Side-chain changes in a minibinder for a DUF4054 protein

The DUF4054 domain-containing protein of Acinetobacter qingfengensis presents a largely helical surface, where a cluster of phenylalanines lies beside a C-terminal stretch carrying proline and acidic residues. A 94-residue minibinder is modelled over this surface. All structures and binding effects described here are predictions, not measurements.

Target sequence: MSVNFTNKPNYFFFAQALINFLQGKIQSGVITDSRHSFALATIYETFGQDLAASTANLDGILNIADNYYAGDDPQQKLIEQYRINAESNQIEFIFNEATVNAIKYGAELHAPDPTLYE

Starting binder sequence: SKRAEALAEYQFAEFVYKLFDNLVKTVKPKYYYVLASMAARQAAELEENKELNEILKKMKKAKSDEEAKKLAEEFKKALKKRVEEMKEEAEALQ

A model of the two together, with the target as the first chain:
Amino acid sequence: MSVNFTNKPNYFFFAQALINFLQGKIQSGVITDSRHSFALATIYETFGQDLAASTANLDGILNIADNYYAGDDPQQKLIEQYRINAESNQIEFIFNEATVNAIKYGAELHAPDPTLYE
Amino acid sequence: SKRAEALAEYQFAEFVYKLFDNLVKTVKPKYYYVLASMAARQAAELEENKELNEILKKMKKAKSDEEAKKLAEEFKKALKKRVEEMKEEAEALQ
Repeated sequence: MSVNFTNKPNYFFFAQALINFLQGKIQSGVITDSRHSFALATIYETFGQDLAASTANLDGILNIADNYYAGDDPQQKLIEQYRINAESNQIEFIFNEATVNAIKYGAELHAPDPTLYE
Repeated sequence: SKRAEALAEYQFAEFVYKLFDNLVKTVKPKYYYVLASMAARQAAELEENKELNEILKKMKKAKSDEEAKKLAEEFKKALKKRVEEMKEEAEALQ
């Protein structure tokens, strides 16, 4: 078990904020394929106020966000892989193409079981 | 300044409200209590709110999906109401 950061409600809510951002970029056509990179600053802007961002652990947030899935299949995840490059201040996402396409056509994303993160 | 701090607290509570609204659309009704409890714990102003706490007590005891959905809507409305009160309080400072 990780250092119990999954018991912090903030990380679950921040994961939802990140997913909202990615869904918006898919639906607006910015994300068009299975790979896309963002500046880390852009990602941190999705977490709201400075206080919330200062308490966020990006790895903890991503550990939750990478379990979001489309439709009724928990295996049809949005994020297949991610890589943070601290030196370039970038994050690269590798997405499931079927899930990206499903979101473009209105599929709903589902959060993982929140009781796993109490 | 007190005004700036109050505005920041309002803005974070509004962020929490918007995320709660999104999360109840993505999870099953049996999880609504844990989500509402998580939302209330995000800020002191929400955690101490009597109306939210009364709804949380009912949500913990909900016996059906239909009751959970009704109570989550009540919680969402009360949360929005508190957030708007926080905005007004912050704007009234100085």

In the binder's first helix, Phe12, Phe15, Leu19 and Leu23 cover the target's aromatic run of Phe12, Phe13 and Phe14. In its second helix, Tyr31, Val34, Leu35 and Met38 gather around target Pro114. Each mutant is compared with the baseline, the best design so far, which is initially the starting sequence. Mutations always refer to the binder.

The Val27Met, Val34Arg mutant comes out behind in the prediction. In the baseline, binder Val27 lies in a loop and grazes target Ala111, while binder Val34 rests against target Pro114 and Glu118. The mutant cannot be placed reliably on the target. Arginine might pair with the glutamate but may fit the proline less well than compact valine does, although either mutation could be responsible.

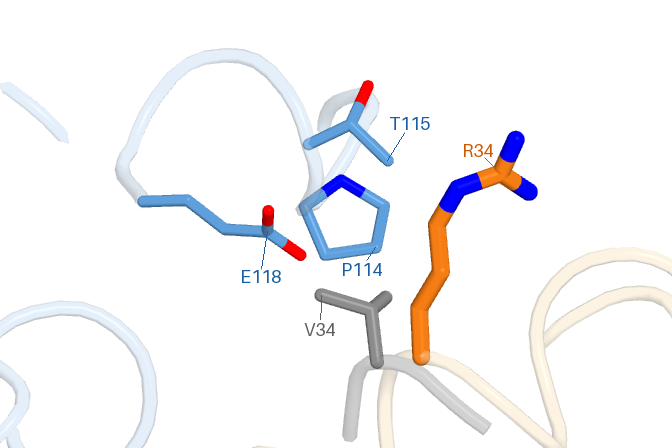
Val34Arg near target Pro114, Thr115 and Glu118, with the old side chain gray, the new one orange and target residues blue. Only one of the repeated predictions is pictured each time, with dashes for its possible hydrogen bonds; a bond that most other predictions lack is treated as absent in the text.

Val16Ile with Arg41Ala is predicted to be neutral. Isoleucine's extra carbon turns a marginal contact with target Phe13 into fuller packing, while binder position 41 has no lasting partner as either arginine or alanine. The added packing brings no evident net benefit, and the baseline stands.

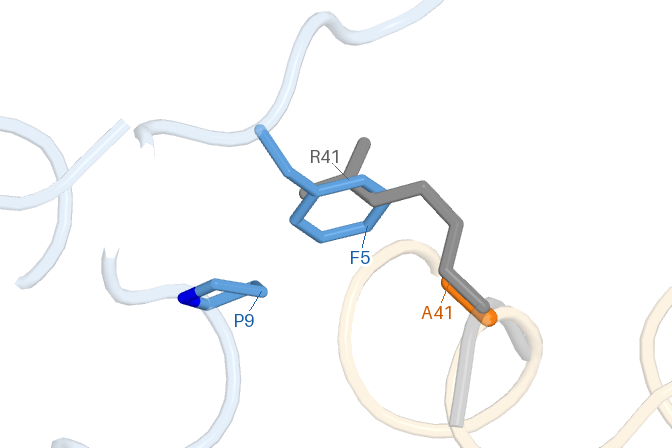
Arg41Ala with target Phe5 and Pro9.

Tyr33Arg leaves predicted binding about the same. The tyrosine, in the second helix, has no consistent target contact, and the arginine only just reaches target Glu118. The charges are complementary, but so glancing an approach seems to add little, and the mutation is not kept.

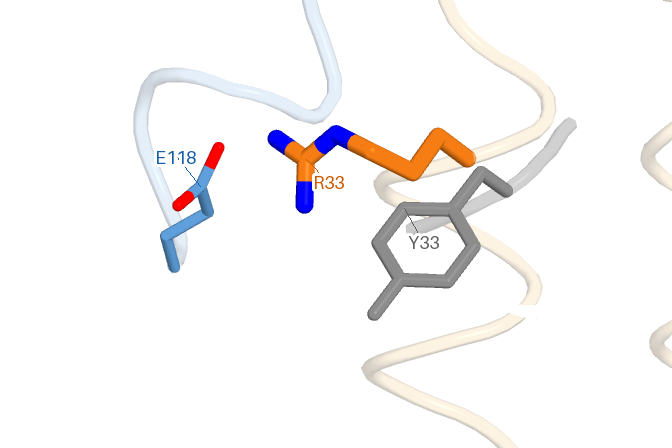
Tyr33Arg with target Glu118.

Phe15Leu with Thr26Asn is predicted to impair binding. Binder Phe15 ordinarily lies against target Phe14, Ala17, Phe47 and Gly48, whereas binder Thr26 only brushes target Gln16 and the stretch from Leu109 to Ala111. The mutant has no dependable bound model. Leucine may underfill the space occupied by the ring, though its effect cannot be separated from the asparagine's.

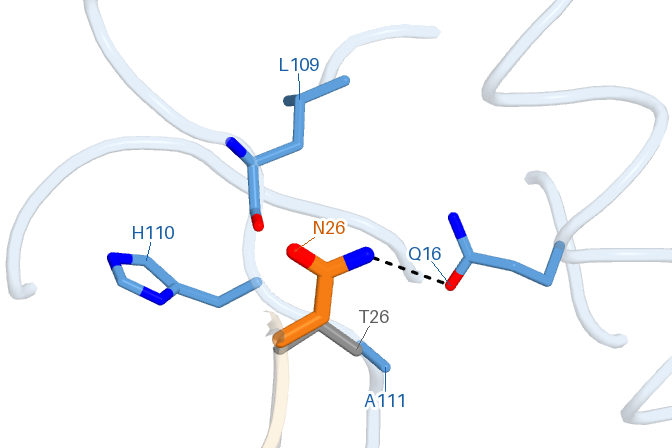
Thr26Asn with target Gln16, Leu109, His110 and Ala111.

Asn22Gln is predicted to be neutral. The asparagine, in the first helix, skims target Gln16 and Asn20. Glutamine carries the same amide one methylene farther out and forms a hydrogen bond to Asn20. Such a bond may do little more than replace one with water, and the baseline is unchanged.

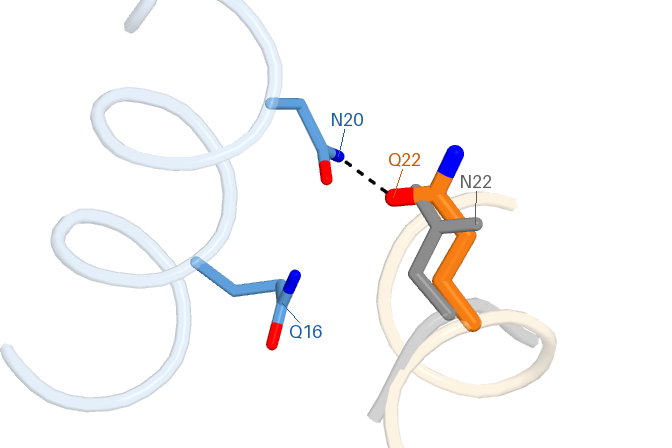
Asn22Gln with target Gln16 and Asn20.

Pairing Asn22Gln with Leu23Phe is predicted to be deleterious. The baseline's Leu23 nestles against target Phe12, Phe13 and Gln16, but the mutant's placement is too uncertain to assign contacts. Because Asn22Gln alone is neutral, suspicion falls on the phenylalanine, whose rigid ring may crowd a site that accommodates leucine.

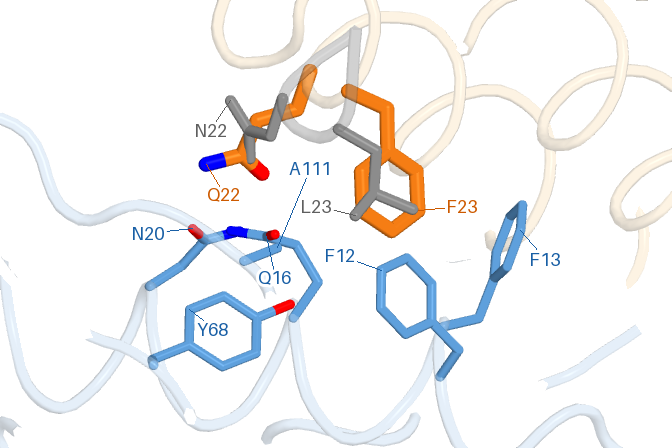
Leu23Phe and Asn22Gln with target residues including Phe12, Phe13, Gln16 and Asn20.

The Tyr31Arg mutant comes out far behind in the prediction. Binder Tyr31 hydrogen-bonds to target Asp113 and lies along Asp113, Pro114 and Thr115; with arginine, no convincing complex emerges. Aromatic rings stack well against proline, so the likely lesson is that a positive charge near the aspartate cannot replace tyrosine's shape.

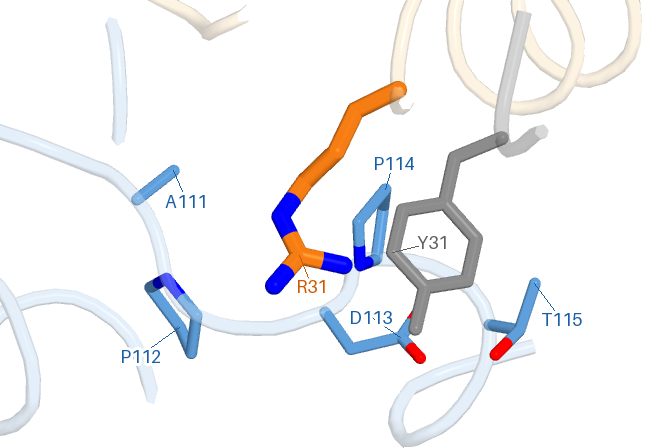
Tyr31Arg with target residues Ala111 through Thr115.

Phe15Glu with Leu19Met is predicted to impair binding severely. Binder Phe15 and Leu19 sit one turn apart and together cover target Phe13, Phe14 and Ala17, among others. The mutant's contacts cannot be established. Burying a carboxylate among these nonpolar groups would be costly, and the more flexible methionine may also contribute.

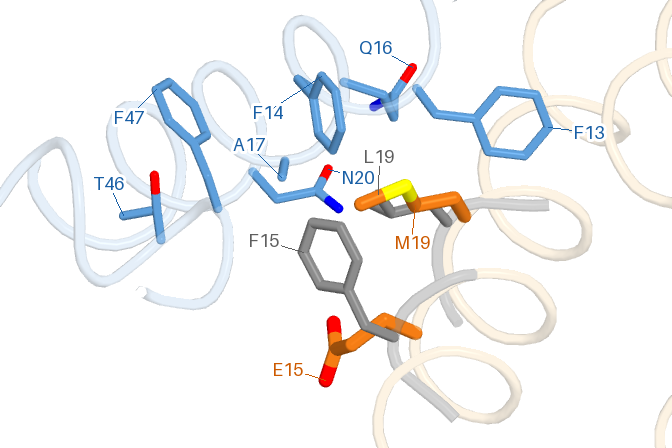
Leu19Met and Phe15Glu with target residues including Phe13, Phe14, Gln16, Ala17 and Phe47.

Asn22Gln with Tyr33Arg is predicted to improve binding. Where the asparagine made only faint contact, binder Gln22 packs against target Gln16 and hydrogen-bonds to target Asn20. Binder Arg33, unlike the tyrosine, lightly touches target Glu118. Each mutation is neutral alone, so two small polar gains may be adding up. Both are carried into the new baseline.

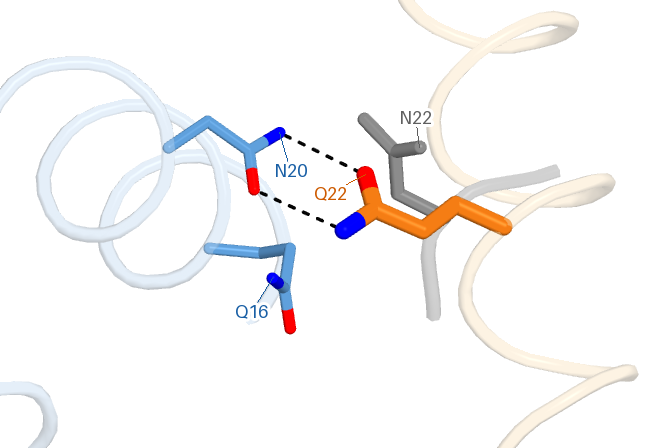
Asn22Gln beside target Gln16 and Asn20.

Phe12Tyr is predicted to be deleterious. In this baseline, binder Phe12 contacts target Phe5 and Phe14, but tyrosine retains only Phe5. The added hydroxyl may be awkward to accommodate among nonpolar neighbours, shifting the ring away from target Phe14.

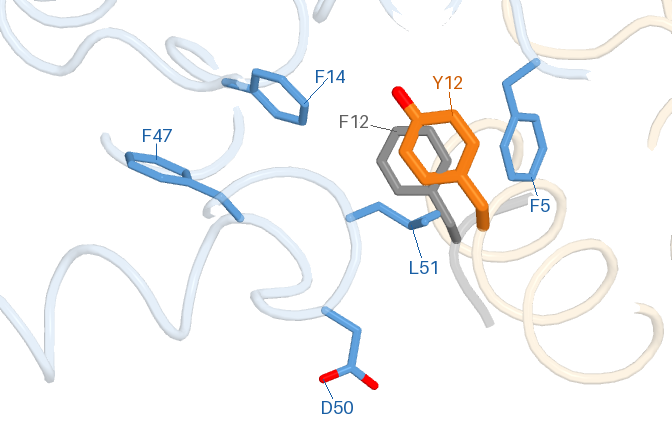
Phe12Tyr with target Phe5, Phe14, Phe47, Asp50 and Leu51.

The Gln22Lys, Tyr31Lys mutant falls far behind in the prediction. It replaces the binder's hydrogen-bond partners for target Asn20 and Asp113, removes the ring beside target Pro114, and yields no trustworthy bound arrangement. Given the Tyr31Arg result, losing the tyrosine could be enough, but the lysine at position 22 may share the blame.

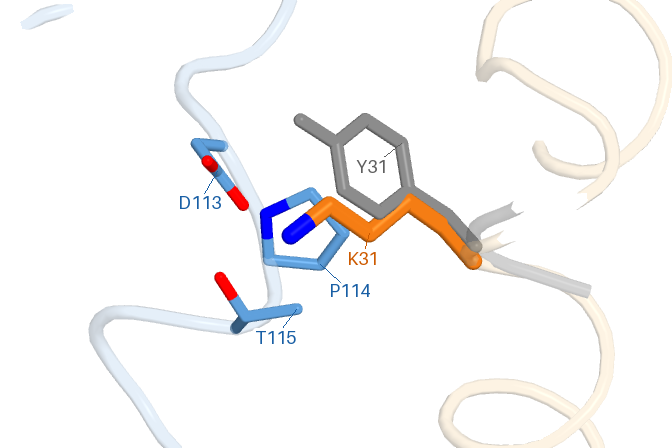
Tyr31Lys, laid onto the earlier design's pose, with target Asp113, Pro114 and Thr115.

Leu23Phe with Gln42Met is predicted to be strongly deleterious. Binder Leu23 adjoins target Phe12, Phe13 and Gln16, and binder Gln42, in the second helix, leans on target Asn10. How the mutant would sit is unresolved. Crowding at position 23 is again plausible, as is a cost from losing the amide at 42.

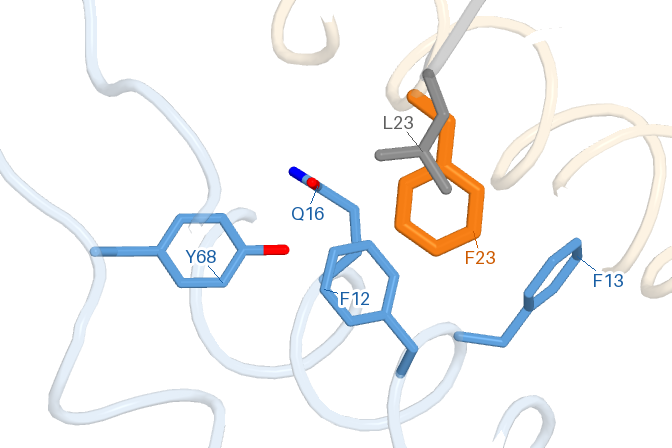
Leu23Phe with target Phe12, Phe13, Gln16 and Tyr68.

Tyr31Arg, now made in the baseline carrying Gln22 and Arg33, is again predicted to impair binding greatly. The tyrosine's hydrogen bond to target Asp113 and its packing against Pro114 and Thr115 give way to an uncertain complex. The polar contacts gained elsewhere apparently cannot compensate.

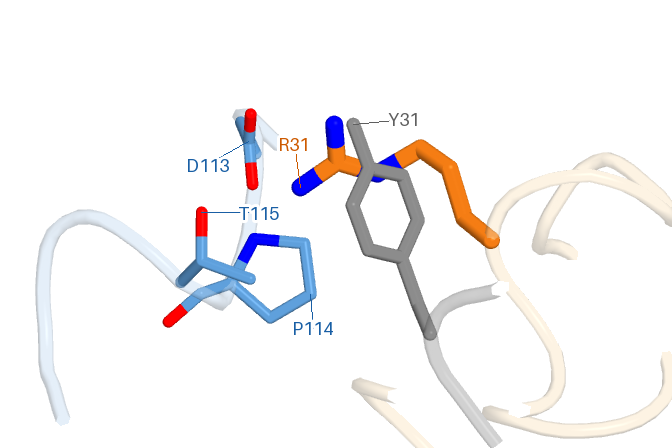
Tyr31Arg, laid onto the earlier design's pose, with target Asp113, Pro114 and Thr115.

The Phe12Met mutant comes out far ahead in the prediction. Binder Met12 keeps the contact with target Phe14 and exchanges target Phe5 for Val3, while binder Phe15 gains packing against target Phe13. Methionine is nonpolar but flexible, so it may follow this surface better than either aromatic ring and let the first helix settle more favorably. This mutant becomes the baseline.

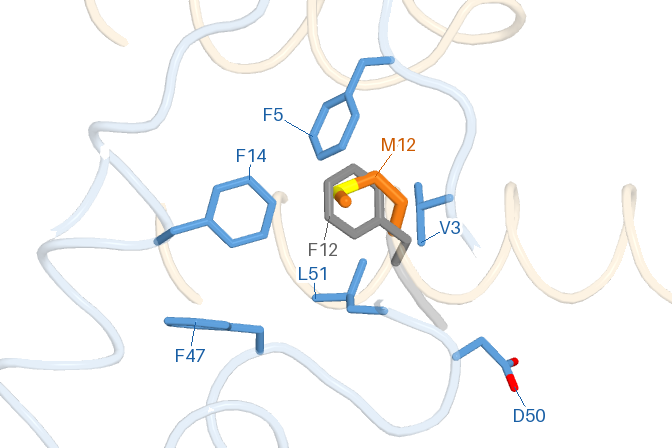
Phe12Met with target residues including Val3, Phe5 and Phe14.

Val24Leu makes no appreciable difference to predicted binding. Neither side chain at this first-helix position holds a contact with the target, which is consistent with a neutral exchange. Valine is retained.

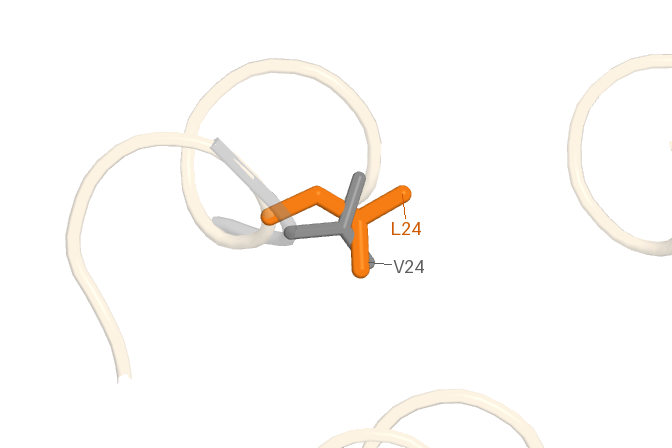
Val24Leu, with no target residue close enough to be drawn.

Leu23Phe with Ala44Pro is predicted to impair binding sharply. Binder Phe23 meets the same target residues as leucine, namely Phe12, Phe13 and Gln16, and position 44 has no steady contact before or after. The contacts therefore do not explain the loss. Proline lacks a backbone amide hydrogen and may disrupt the binder's third helix, while the larger ring may strain the fit.

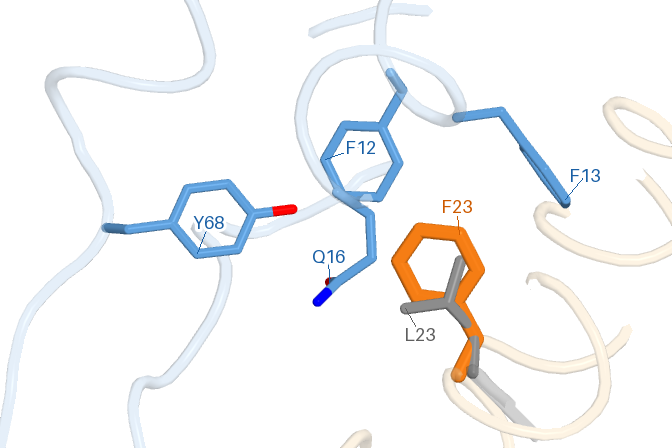
Leu23Phe beside target Phe12, Phe13, Gln16 and Tyr68.

Leu23Phe with Gln42Met, repeated in the Met12 baseline, comes out far behind in the prediction. Position 23 keeps its partners. Binder Met42 retains target Phe13 and adds Phe5, but forfeits glutamine's hydrogen bond to the backbone of target Asn10. Binder Met12 also loses target Phe14, and binder Met38 loses target Tyr117, suggesting that the pair disturbs packing across both helices.

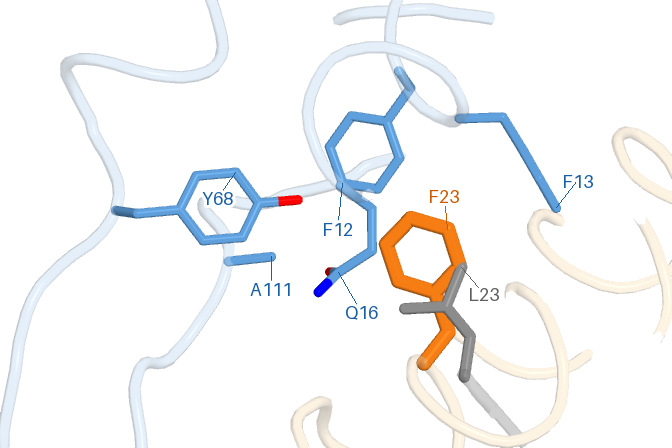
Leu23Phe with target Phe12, Phe13, Gln16, Tyr68 and Ala111.

The best design overall carries Phe12Met, Asn22Gln and Tyr33Arg. It comes out far ahead of the start in the prediction, with a confidently modelled interface in which binder Arg33 forms a salt bridge with target Glu118.

Final binder sequence: SKRAEALAEYQMAEFVYKLFDQLVKTVKPKYYRVLASMAARQAAELEENKELNEILKKMKKAKSDEEAKKLAEEFKKALKKRVEEMKEEAEALQ

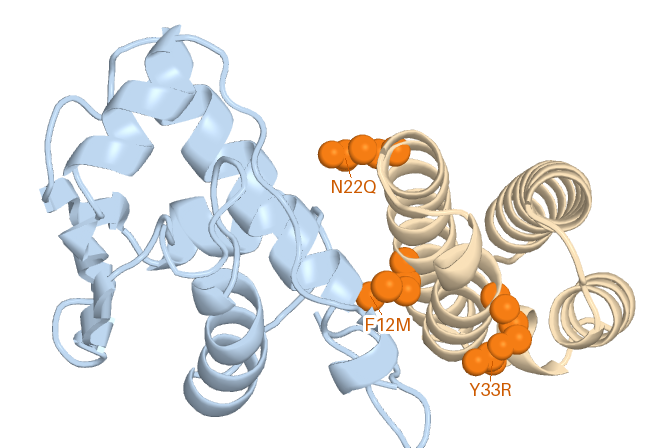
The whole final complex, with the target pale blue, the binder pale orange and the side chains that differ from the start as orange spheres.

Against this target, the predictions favor a well-fitted nonpolar face over target Phe12, Phe13 and Phe14. On the binder, this means flexible methionine at 12, phenylalanine at 15 and leucines at 19 and 23, supported by Leu35, Met38 and Ala39. Beside target Pro114 they favor the ring of binder Tyr31, with Val34 alongside. Polar side chains complete the interface: binder Gln22 and Arg33, beneficial as a pair, reach target Asn20 and Glu118, and binder Gln42 meets the backbone of target Asn10.

The predictions argue against tyrosine at binder position 12 and a positive charge in place of Tyr31. Phenylalanine at 23 fares poorly in every combination tried, although it is never tested alone. Leucine or glutamate at 15, arginine at 34, methionine at 42 and proline at 44 also warrant caution, with the same reservation that each appears only alongside another mutation.